# Nanobody substitutions against a PrcB family protein

The target is a protease complex subunit of the PrcB family from Thermoactinomycetaceae, and the sequence may cover just one domain. The site is a surface of β-strands and adjoining loops, with a mix of charged, polar and nonpolar side chains.

Target sequence: MSSQRQRSFEPKFRIISLKEQKKLPLSVTEWVHERKTVRGVSEYRRNKYSYLMISLGSRPNPGYRLELVKVETGRKETAVFVEEKFPLPGRMYPQVVVYPYLLAEVRGPVQVCLIRPDQSVVPFS

Starting nanobody (VHH): QVQLVESGGGLVQAGGSLRLSCAASGSISSIEARGWYRQAPGKQRELVAAILKFGMIVYADSVKGRFTLSRDNAKNTVYLQMNSLKPEDTAVYYCNVVIKEIYWGQGTQVTVSS

Computed backbone of the complex, before any changes:
């Protein structure tokens, strides 16, 4: 039995919210918890798509954040632009280690780029 | 070491066109990105256009459809064709090359008069 769903418009890159993440299979959530501690880009492959995680690794307080700036989809690949936000000078933060990350569902090759404070665009690493 | 030579800036009336060139020379082993940035007086430098490692070209929203980035690998040069120029495009335009380090050109002034 097949579904007549309009899936031809599935995006090549879709952020998975924290609410949706709670519904993911245990194997995926365990992978997220393990990999979010290491700075970089990680991929968990499935049949038709992958989970992609972009992680800052361990940061000393919640003032460190990772933000999605934009996504550009081309014919053969997707470019994803992220920015690290830093603690505001003079502001107090709880002394709690955090692991800022973004999780996405992706289809096809993805290049993750970091926008630096000077606005230059470099590969995320 | 990488050296960048920019050219093609100048004064042009609104609606006009300019073509910027950025020739790279020196020790180039693996380019991660290269492109054009601009900085207007009192503003932060912003991306205009870049070509990424695997060939994808990205543009700032404000220039899409008007500017075209291209490259000539034989000359190790990228070009920025700027059409339908507006006064708000007035800025110093810088090219860069990203390998492990970021190399910048010295900048070329583009002034668009109304």
């Amino acid at each position: 039995m097949s579904s007549q769903r309009q899936r031809s418009f599935e995006p090549k890159f879709r952020i998975i919210s924290l609410k949706e993440q709670k519904k993911l299979p245990l194997s995926v959530t365990e992978w997220v918890h393990e990999r979010k501690t290491v700075r970089g880009v990680s991929e968990y492959r499935r049949n038709k798509y992958s989970y992609l995680m972009i992680s800052l690794g361990s940061r000393p307080n919640p003032g460190y954040r990772l933000e999605l700036v934009k996504v550009e989809t081309g014919r053969k690949e997707t470019a994803v632009f992220v920015e690290e936000k830093f603690p505001l000078p003079g502001r107090m933060y709880p002394q709690v280690v955090v692991y800022p990350y973004l999780l996405a569902e992706v289809r096809g090759p993805v290049q993750v780029c970091l926008i630096r404070p000077d606005q230059s665009v470099v590969p995320f690493s | 070491q990488v050296q960048l030579v920019e050219s093609g800036g100048g004064l042009v009336q609104a609606g006009g066109s300019l073509r910027l060139s950025c020739a790279a020379s020196g020790s180039i082993s693996s380019i991660e990105a290269r492109g054009w940035y601009r900085q207007a007086p009192g503003k932060q430098r912003e991306l205009v256009a870049a070509i990424l490692k695997f060939g994808m070209i990205v543009y700032a929203d404000s220039v899409k459809g008007r500017f075209t980035l291209s490259r000539d690998n034989a000359k190790n040069t990228v070009y920025l064709q700027m059409n339908s120029l507006k006064p708000e495009d007035t800025a110093v335009y810088y090219c860069n090359v990203v390998i492990k380090e970021i190399y910048w050109g010295q900048g070329t002034q583009v002034t668009v008069s109304s």

Every structure and binding effect described here is predicted by computation, not measured. Numbering is sequential along each chain and follows no antibody scheme. Residues belong to the binder unless marked as the target's. Each mutant is made from the reference, the best design so far, which is initially the starting nanobody.

## Mutant 1: E32->L, M56->I, Y59->M

In CDR1, E32 rests on target P123. In CDR2, M56 lies across target E72, T73, E77 and A79, while Y59 grazes target K70. With these three substitutions, predicted affinity falls sharply. No reliable binding pose emerges. Branched isoleucine may fit poorly where flexible methionine lay, but any of the three could be responsible.

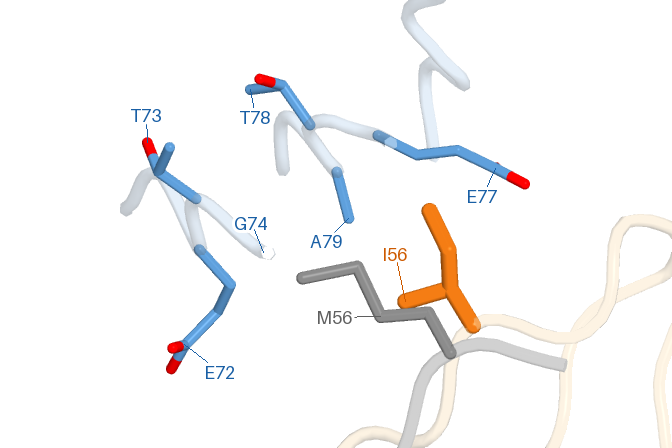
M56->I beside target E72, T73, E77 and A79, with the old side chain gray, the new one orange and target residues blue. In every panel, a dashed line is a polar contact in that particular model; the discussion ignores those that don't recur across predictions.

## Mutant 2: L52->I

One change is made to CDR2: L52, which sits against target Q111 and C113, becomes isoleucine. The predicted outcome for binding is essentially no change. I52 keeps both contacts and adds target P123, but M56 loses target E72 and T73, and V58 loses target E72. The gains and losses may cancel, and the reference stays.

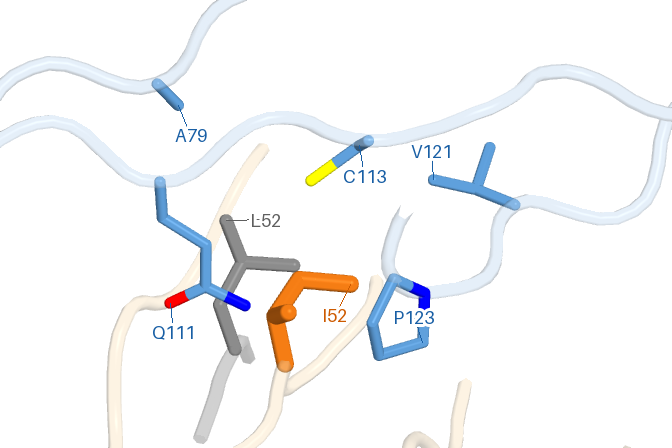
L52->I with target Q111, C113 and P123.

## Mutant 3: A33->L, V58->A, N96->R

A33 and N96 only brush target V121 and S120, respectively, while V58 lies against target E72 and F81. Relative to the reference, this mutant is predicted to bind far worse. Its placement is uncertain. Alanine may leave target F81 uncovered, or arginine may crowd the interface.

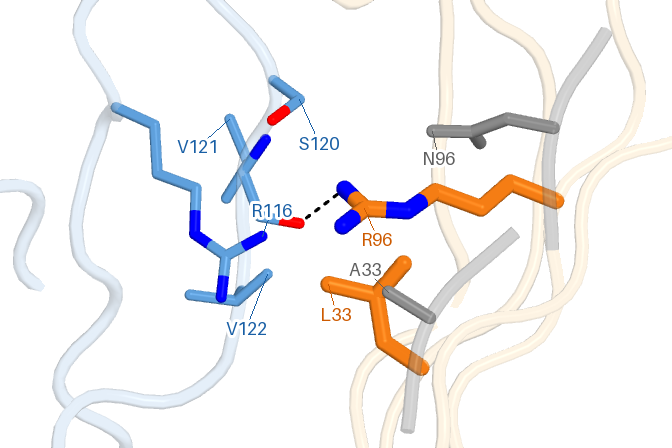
N96->R and A33->L near target R116, S120, V121 and V122.

## Mutant 4: L52->I, K53->N, V58->I, V98->P

L52 contacts target Q111 and C113, K53 grazes target Q111, V58 meets target E72 and F81, and V98 in CDR3 rests on target V122. In the model, this mutant seems to bind much less strongly than the reference. It has no dependable pose. Since L52->I is tolerated alone, suspicion falls on the others, perhaps on proline distorting the CDR3 backbone.

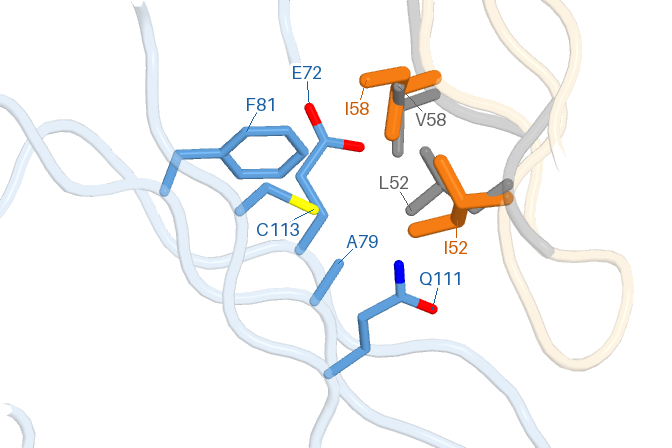
L52->I and V58->I with target E72, F81, Q111 and C113.

## Mutant 5: E32->V, F54->K, I102->N

E32 touches target P123, F54 skims target E77 and Q111, and I102 in CDR3 leans on target R116 and V122. The takeaway for this trio is that predicted binding deteriorates badly. The new contacts cannot be trusted, though replacing two nonpolar side chains with polar ones may remove useful packing.

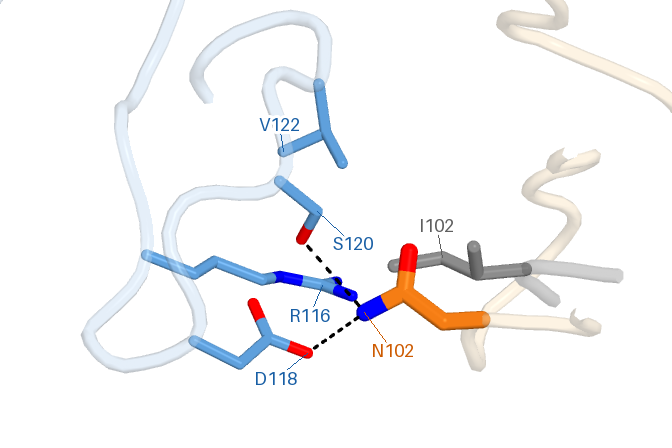
I102->N near target R116, S120 and V122.

## Mutant 6: L52->S

Serine replaces the leucine lying against target Q111 and C113. With L52->S, computed affinity falls steeply, and no convincing pose remains. Isoleucine is tolerated here, so serine is probably too small and polar to fill the space.

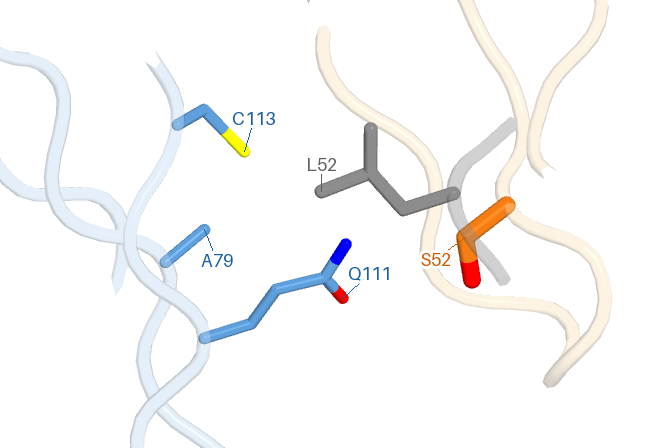
L52->S laid onto the earlier design's pose, with target A79, Q111 and C113.

## Mutant 7: L52->I, F54->L, V58->A

Three changes are made to CDR2, where L52 meets target Q111 and C113, F54 brushes target E77 and Q111, and V58 covers target E72 and F81. The predicted outcome is a decline in binding. The pose is unresolved. V58->A also appears in mutant 3, which suggests a cost to shrinking this side chain without isolating it.

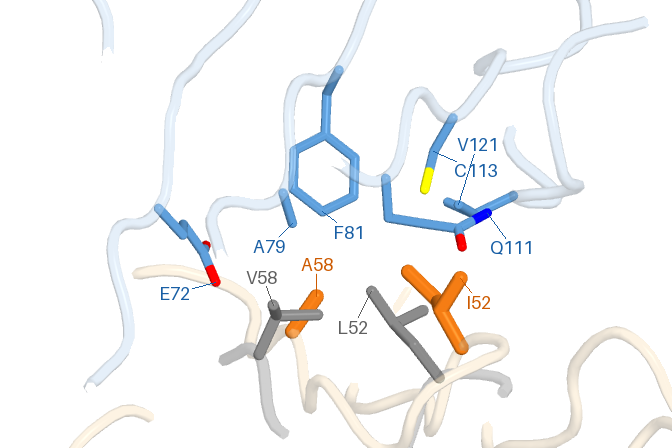
L52->I and V58->A with target E72, F81, Q111 and C113.

## Mutant 8: F54->S, M56->L, I102->W

F54 lightly touches target E77 and Q111, M56 spans target E72, T73, E77 and A79, and I102 contacts target R116 and V122. Relative to the reference, the mutant is expected to bind far worse. Tryptophan may be too bulky for its position, but without a reliable pose the cause remains open.

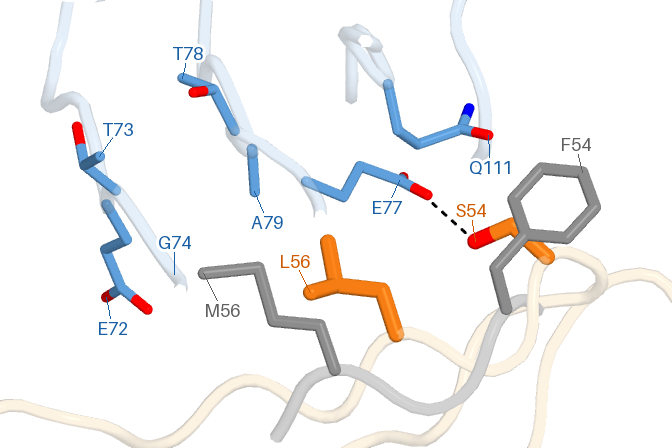
M56->L and F54->S near target E72, E77, A79 and Q111.

## Mutant 9: A33->L

The methyl group of A33 in CDR1 scarcely reaches target V121. The A33->L mutant appears in the model to bind much more strongly, and it becomes the reference.

L33 lies against target V121, V122 and P123. Elsewhere, F54 gains target P109 and L52 loses target Q111. The likely reason for the gain is that leucine buries a nonpolar stretch that alanine is too short to cover. This also suggests that the loss in mutant 3 involves V58->A or N96->R.

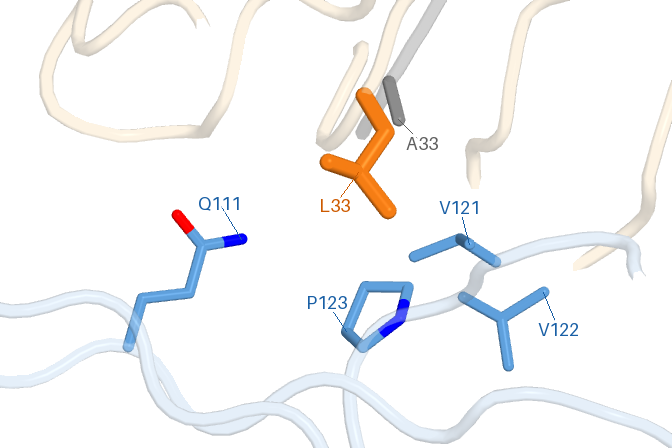
A33->L with target V121, V122 and P123.

## Mutant 10: L33->Y, K53->L, F54->L, V98->L

L33 covers target V121 to P123, and the K53 backbone hydrogen-bonds to target Q111. F54 contacts target P109 to Q111, and V98 meets target V122 and P123. Set against the reference, this mutant is a weaker predicted binder.

Y33, L53 and L98 keep the old contacts, and Y33 and L52 gain target C113. L54 retains only target Q111, adding a backbone hydrogen bond to it. E32 loses target P123, M56 loses target T73, and Q44 loses its hydrogen bond to the target P117 backbone. Larger residues at 33 and 98 may shift how the binder sits.

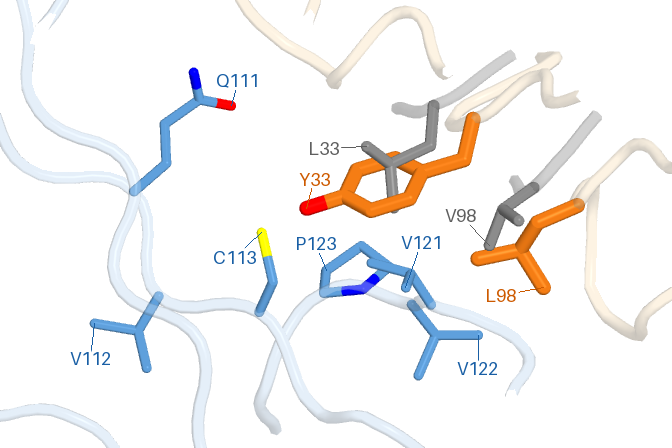
L33->Y and V98->L with target C113, V121, V122 and P123.

## Mutant 11: L33->I, K53->R, I102->V

L33 sits on target V121 to P123, K53 bonds through its backbone to target Q111, and I102 touches target R116 and V122. With these substitutions, predicted affinity rises, and all three carry forward into the new reference.

I33 holds the same nonpolar stretch. R53 keeps the hydrogen bond and also reaches target P123, while V102 makes only light contact. L52 gains target Q111 and C113, although F54 draws back from target P109 and Q111 and Q44 loses its bond to target P117. Closer packing around positions 52 and 53 may explain the gain, but no single substitution can be credited.

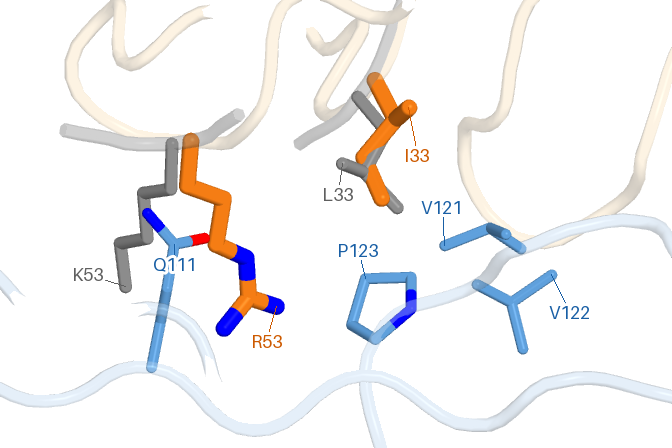
L33->I and K53->R with target Q111, V121, V122 and P123.

## Mutant 12: S29->D, F54->Y, G55->D, V102->I

Four changes are made at the margins. S29 and G55 have no lasting target contact, F54 skims target E77 and Q111, and V102 grazes target R116, S120 and V122. The computed outcome is no real change in binding, so the reference stays. I102 restores packing against target R116 and V122, Y54 remains marginal, and neither aspartate engages. Position 102 apparently accepts either valine or isoleucine.

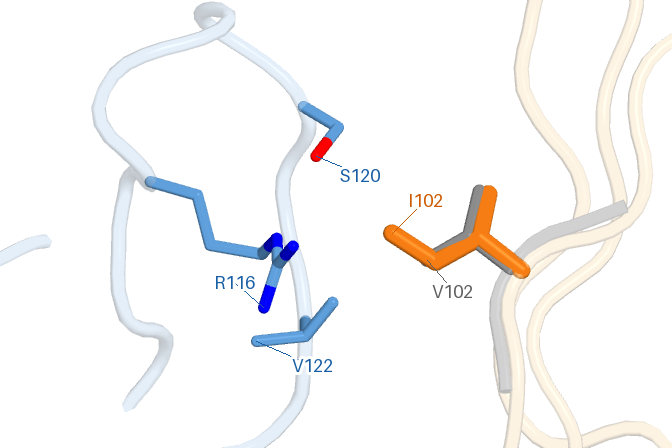
V102->I beside target R116, S120 and V122.

## Mutant 13: I28->T, F54->G, E101->G

I28 and E101 do not steadily engage the target, and F54 just reaches target E77 and Q111. The takeaway here is that predicted binding holds steady, and the reference is kept. None of the new residues makes a stable contact, which suggests that the ring at 54 is dispensable in this background.

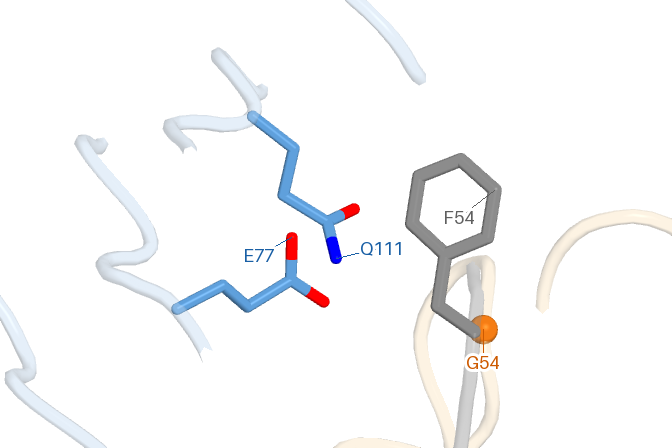
F54->G near target E77 and Q111.

## Mutant 14: E32->M, R53->F, V58->P

E32 and R53 both touch target P123, the R53 backbone bonds to target Q111, and V58 meets target E72 and F81. Against the reference, this mutant is modelled as a weaker binder.

M32 and P58 keep the old contacts. F53 keeps the hydrogen bond but loses target P123, while F54 gains target P109 and Q111. Losing arginine's reach or straining the backbone with proline may be costly, but the contacts give no clear explanation.

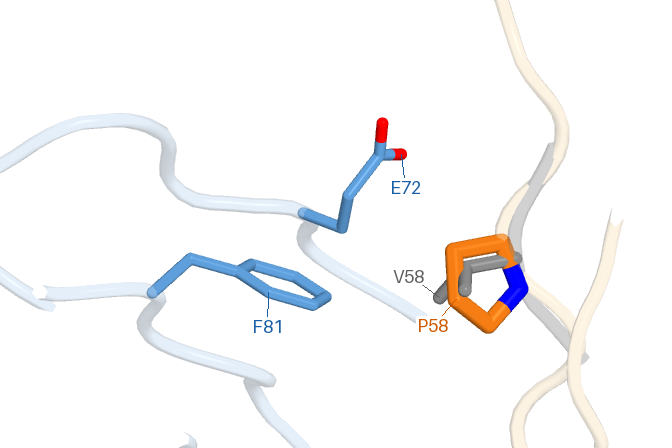
V58->P with target E72 and F81.

## Mutant 15: R53->V, Y59->F, N96->F, V98->L

R53 engages target Q111 and P123, and the Y59 backbone hydrogen-bonds to target K70. N96 brushes target S120, and V98 rests on target V122. With these four substitutions, predicted affinity drops greatly, leaving no trustworthy pose. As in mutant 3, a large residue replaces N96, so crowding there is one possibility.

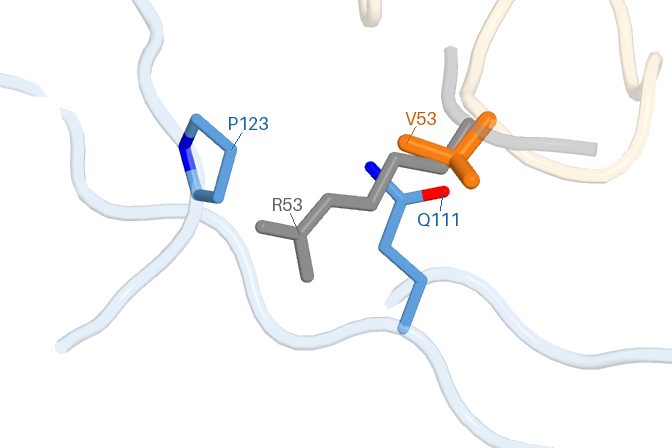
R53->V beside target Q111 and P123.

## Mutant 16: L52->H

A single change puts histidine in place of L52, against target Q111 and C113. The predicted outcome is a large decline in binding. The binder cannot be placed reliably, and a rigid, polar ring probably suits this space poorly.

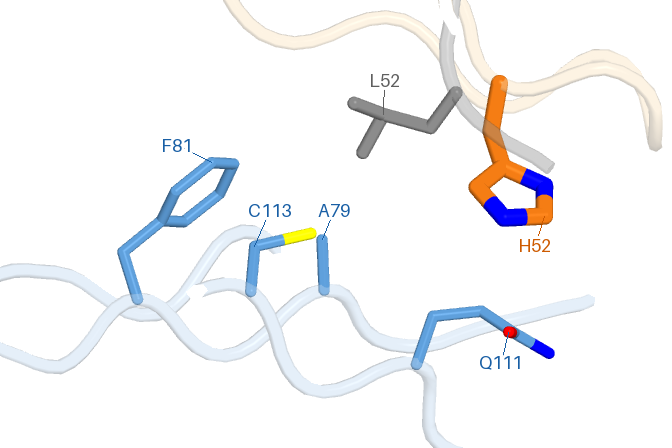
L52->H among target A79, F81, Q111 and C113.

## Mutant 17: L52->Q

Glutamine replaces the same leucine, next to target Q111 and C113. Relative to the reference, L52->Q is predicted to bind far worse, with no settled pose. Glutamine is close to leucine in size, so the position appears to need nonpolar character as well as volume. That reading also fits serine, histidine and isoleucine.

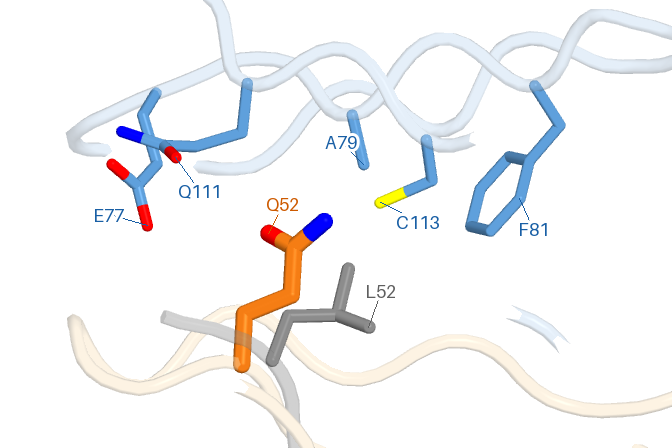
L52->Q among target A79, F81, Q111 and C113.

## Mutant 18: S30->G, F54->G, M56->F, K100->R

S30 and K100 make no steady target contact, F54 grazes target E77 and Q111, and M56 lies on target E72, E77 and A79. The prediction suggests that this mutant binds more strongly than the reference, and all four substitutions are kept.

F56 retains methionine's contacts and adds target G74 and T78, while G30, G54 and R100 form no lasting ones. A flat ring can lie over glycine and the aliphatic parts of glutamates, so M56->F is the likeliest contributor, though it is not tested alone.

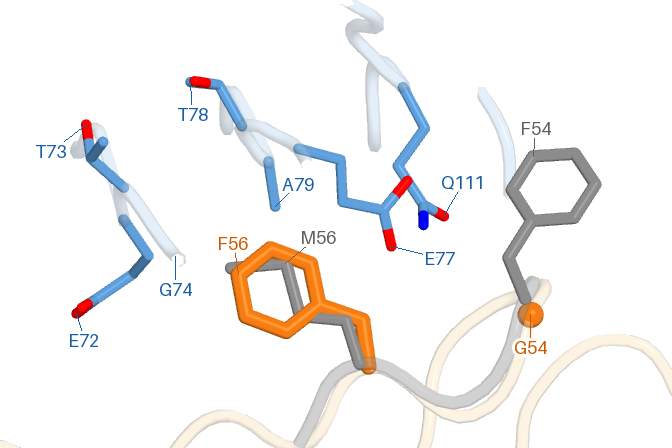
M56->F and F54->G with target E72, G74, E77, T78 and A79.

## Final design

The best design is mutant 18, which is predicted to bind far better than the start and has a confidently modelled interface. It carries S30->G, A33->I, K53->R, F54->G, M56->F, K100->R and I102->V.

Final sequence: QVQLVESGGGLVQAGGSLRLSCAASGSISGIEIRGWYRQAPGKQRELVAAILRGGFIVYADSVKGRFTLSRDNAKNTVYLQMNSLKPEDTAVYYCNVVIREVYWGQGTQVTVSS

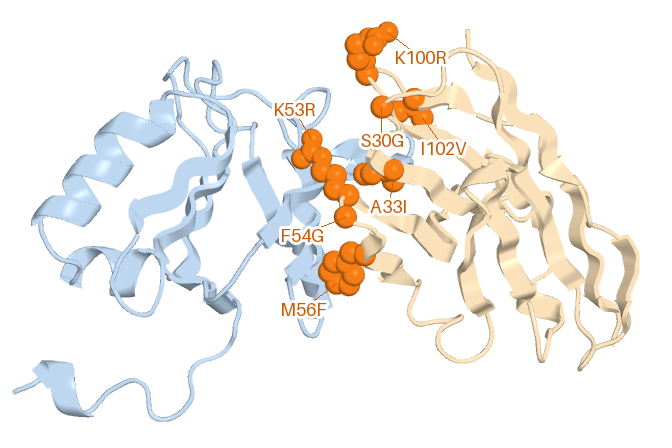
The final complex, with the target pale blue, the binder pale orange and side chains that differ from the start as orange spheres.

## What the target wants from a binder

The predictions favor aliphatic side chains at two binder positions. Position 33 does best with leucine or isoleucine over target V121, V122 and P123. Position 52 needs the same kind of residue against target Q111 and C113.

Combined substitutions give less direct support to phenylalanine at 56 across the target loop around G74 and E77, arginine at 53 reaching target P123, valine at 58 on target E72 and F81, valine at 98 on target V122, and valine or isoleucine at 102. The framework also takes part, although it is never varied: Y37 and W104 contact target S120, Y37 hydrogen-bonds to the target V121 backbone, and D61 and K64 form salt bridges with target K70 and E72, respectively. In the later designs, binder positions 28 to 30, 54, 55, 100 and 101 appear tolerant of change.

The predictions most clearly disfavor polar residues at 52. Alanine at 58, proline at 58 or 98, bulky residues at 96, and asparagine or tryptophan at 102 also warrant caution, although each appears only alongside other substitutions in mutants predicted to bind worse.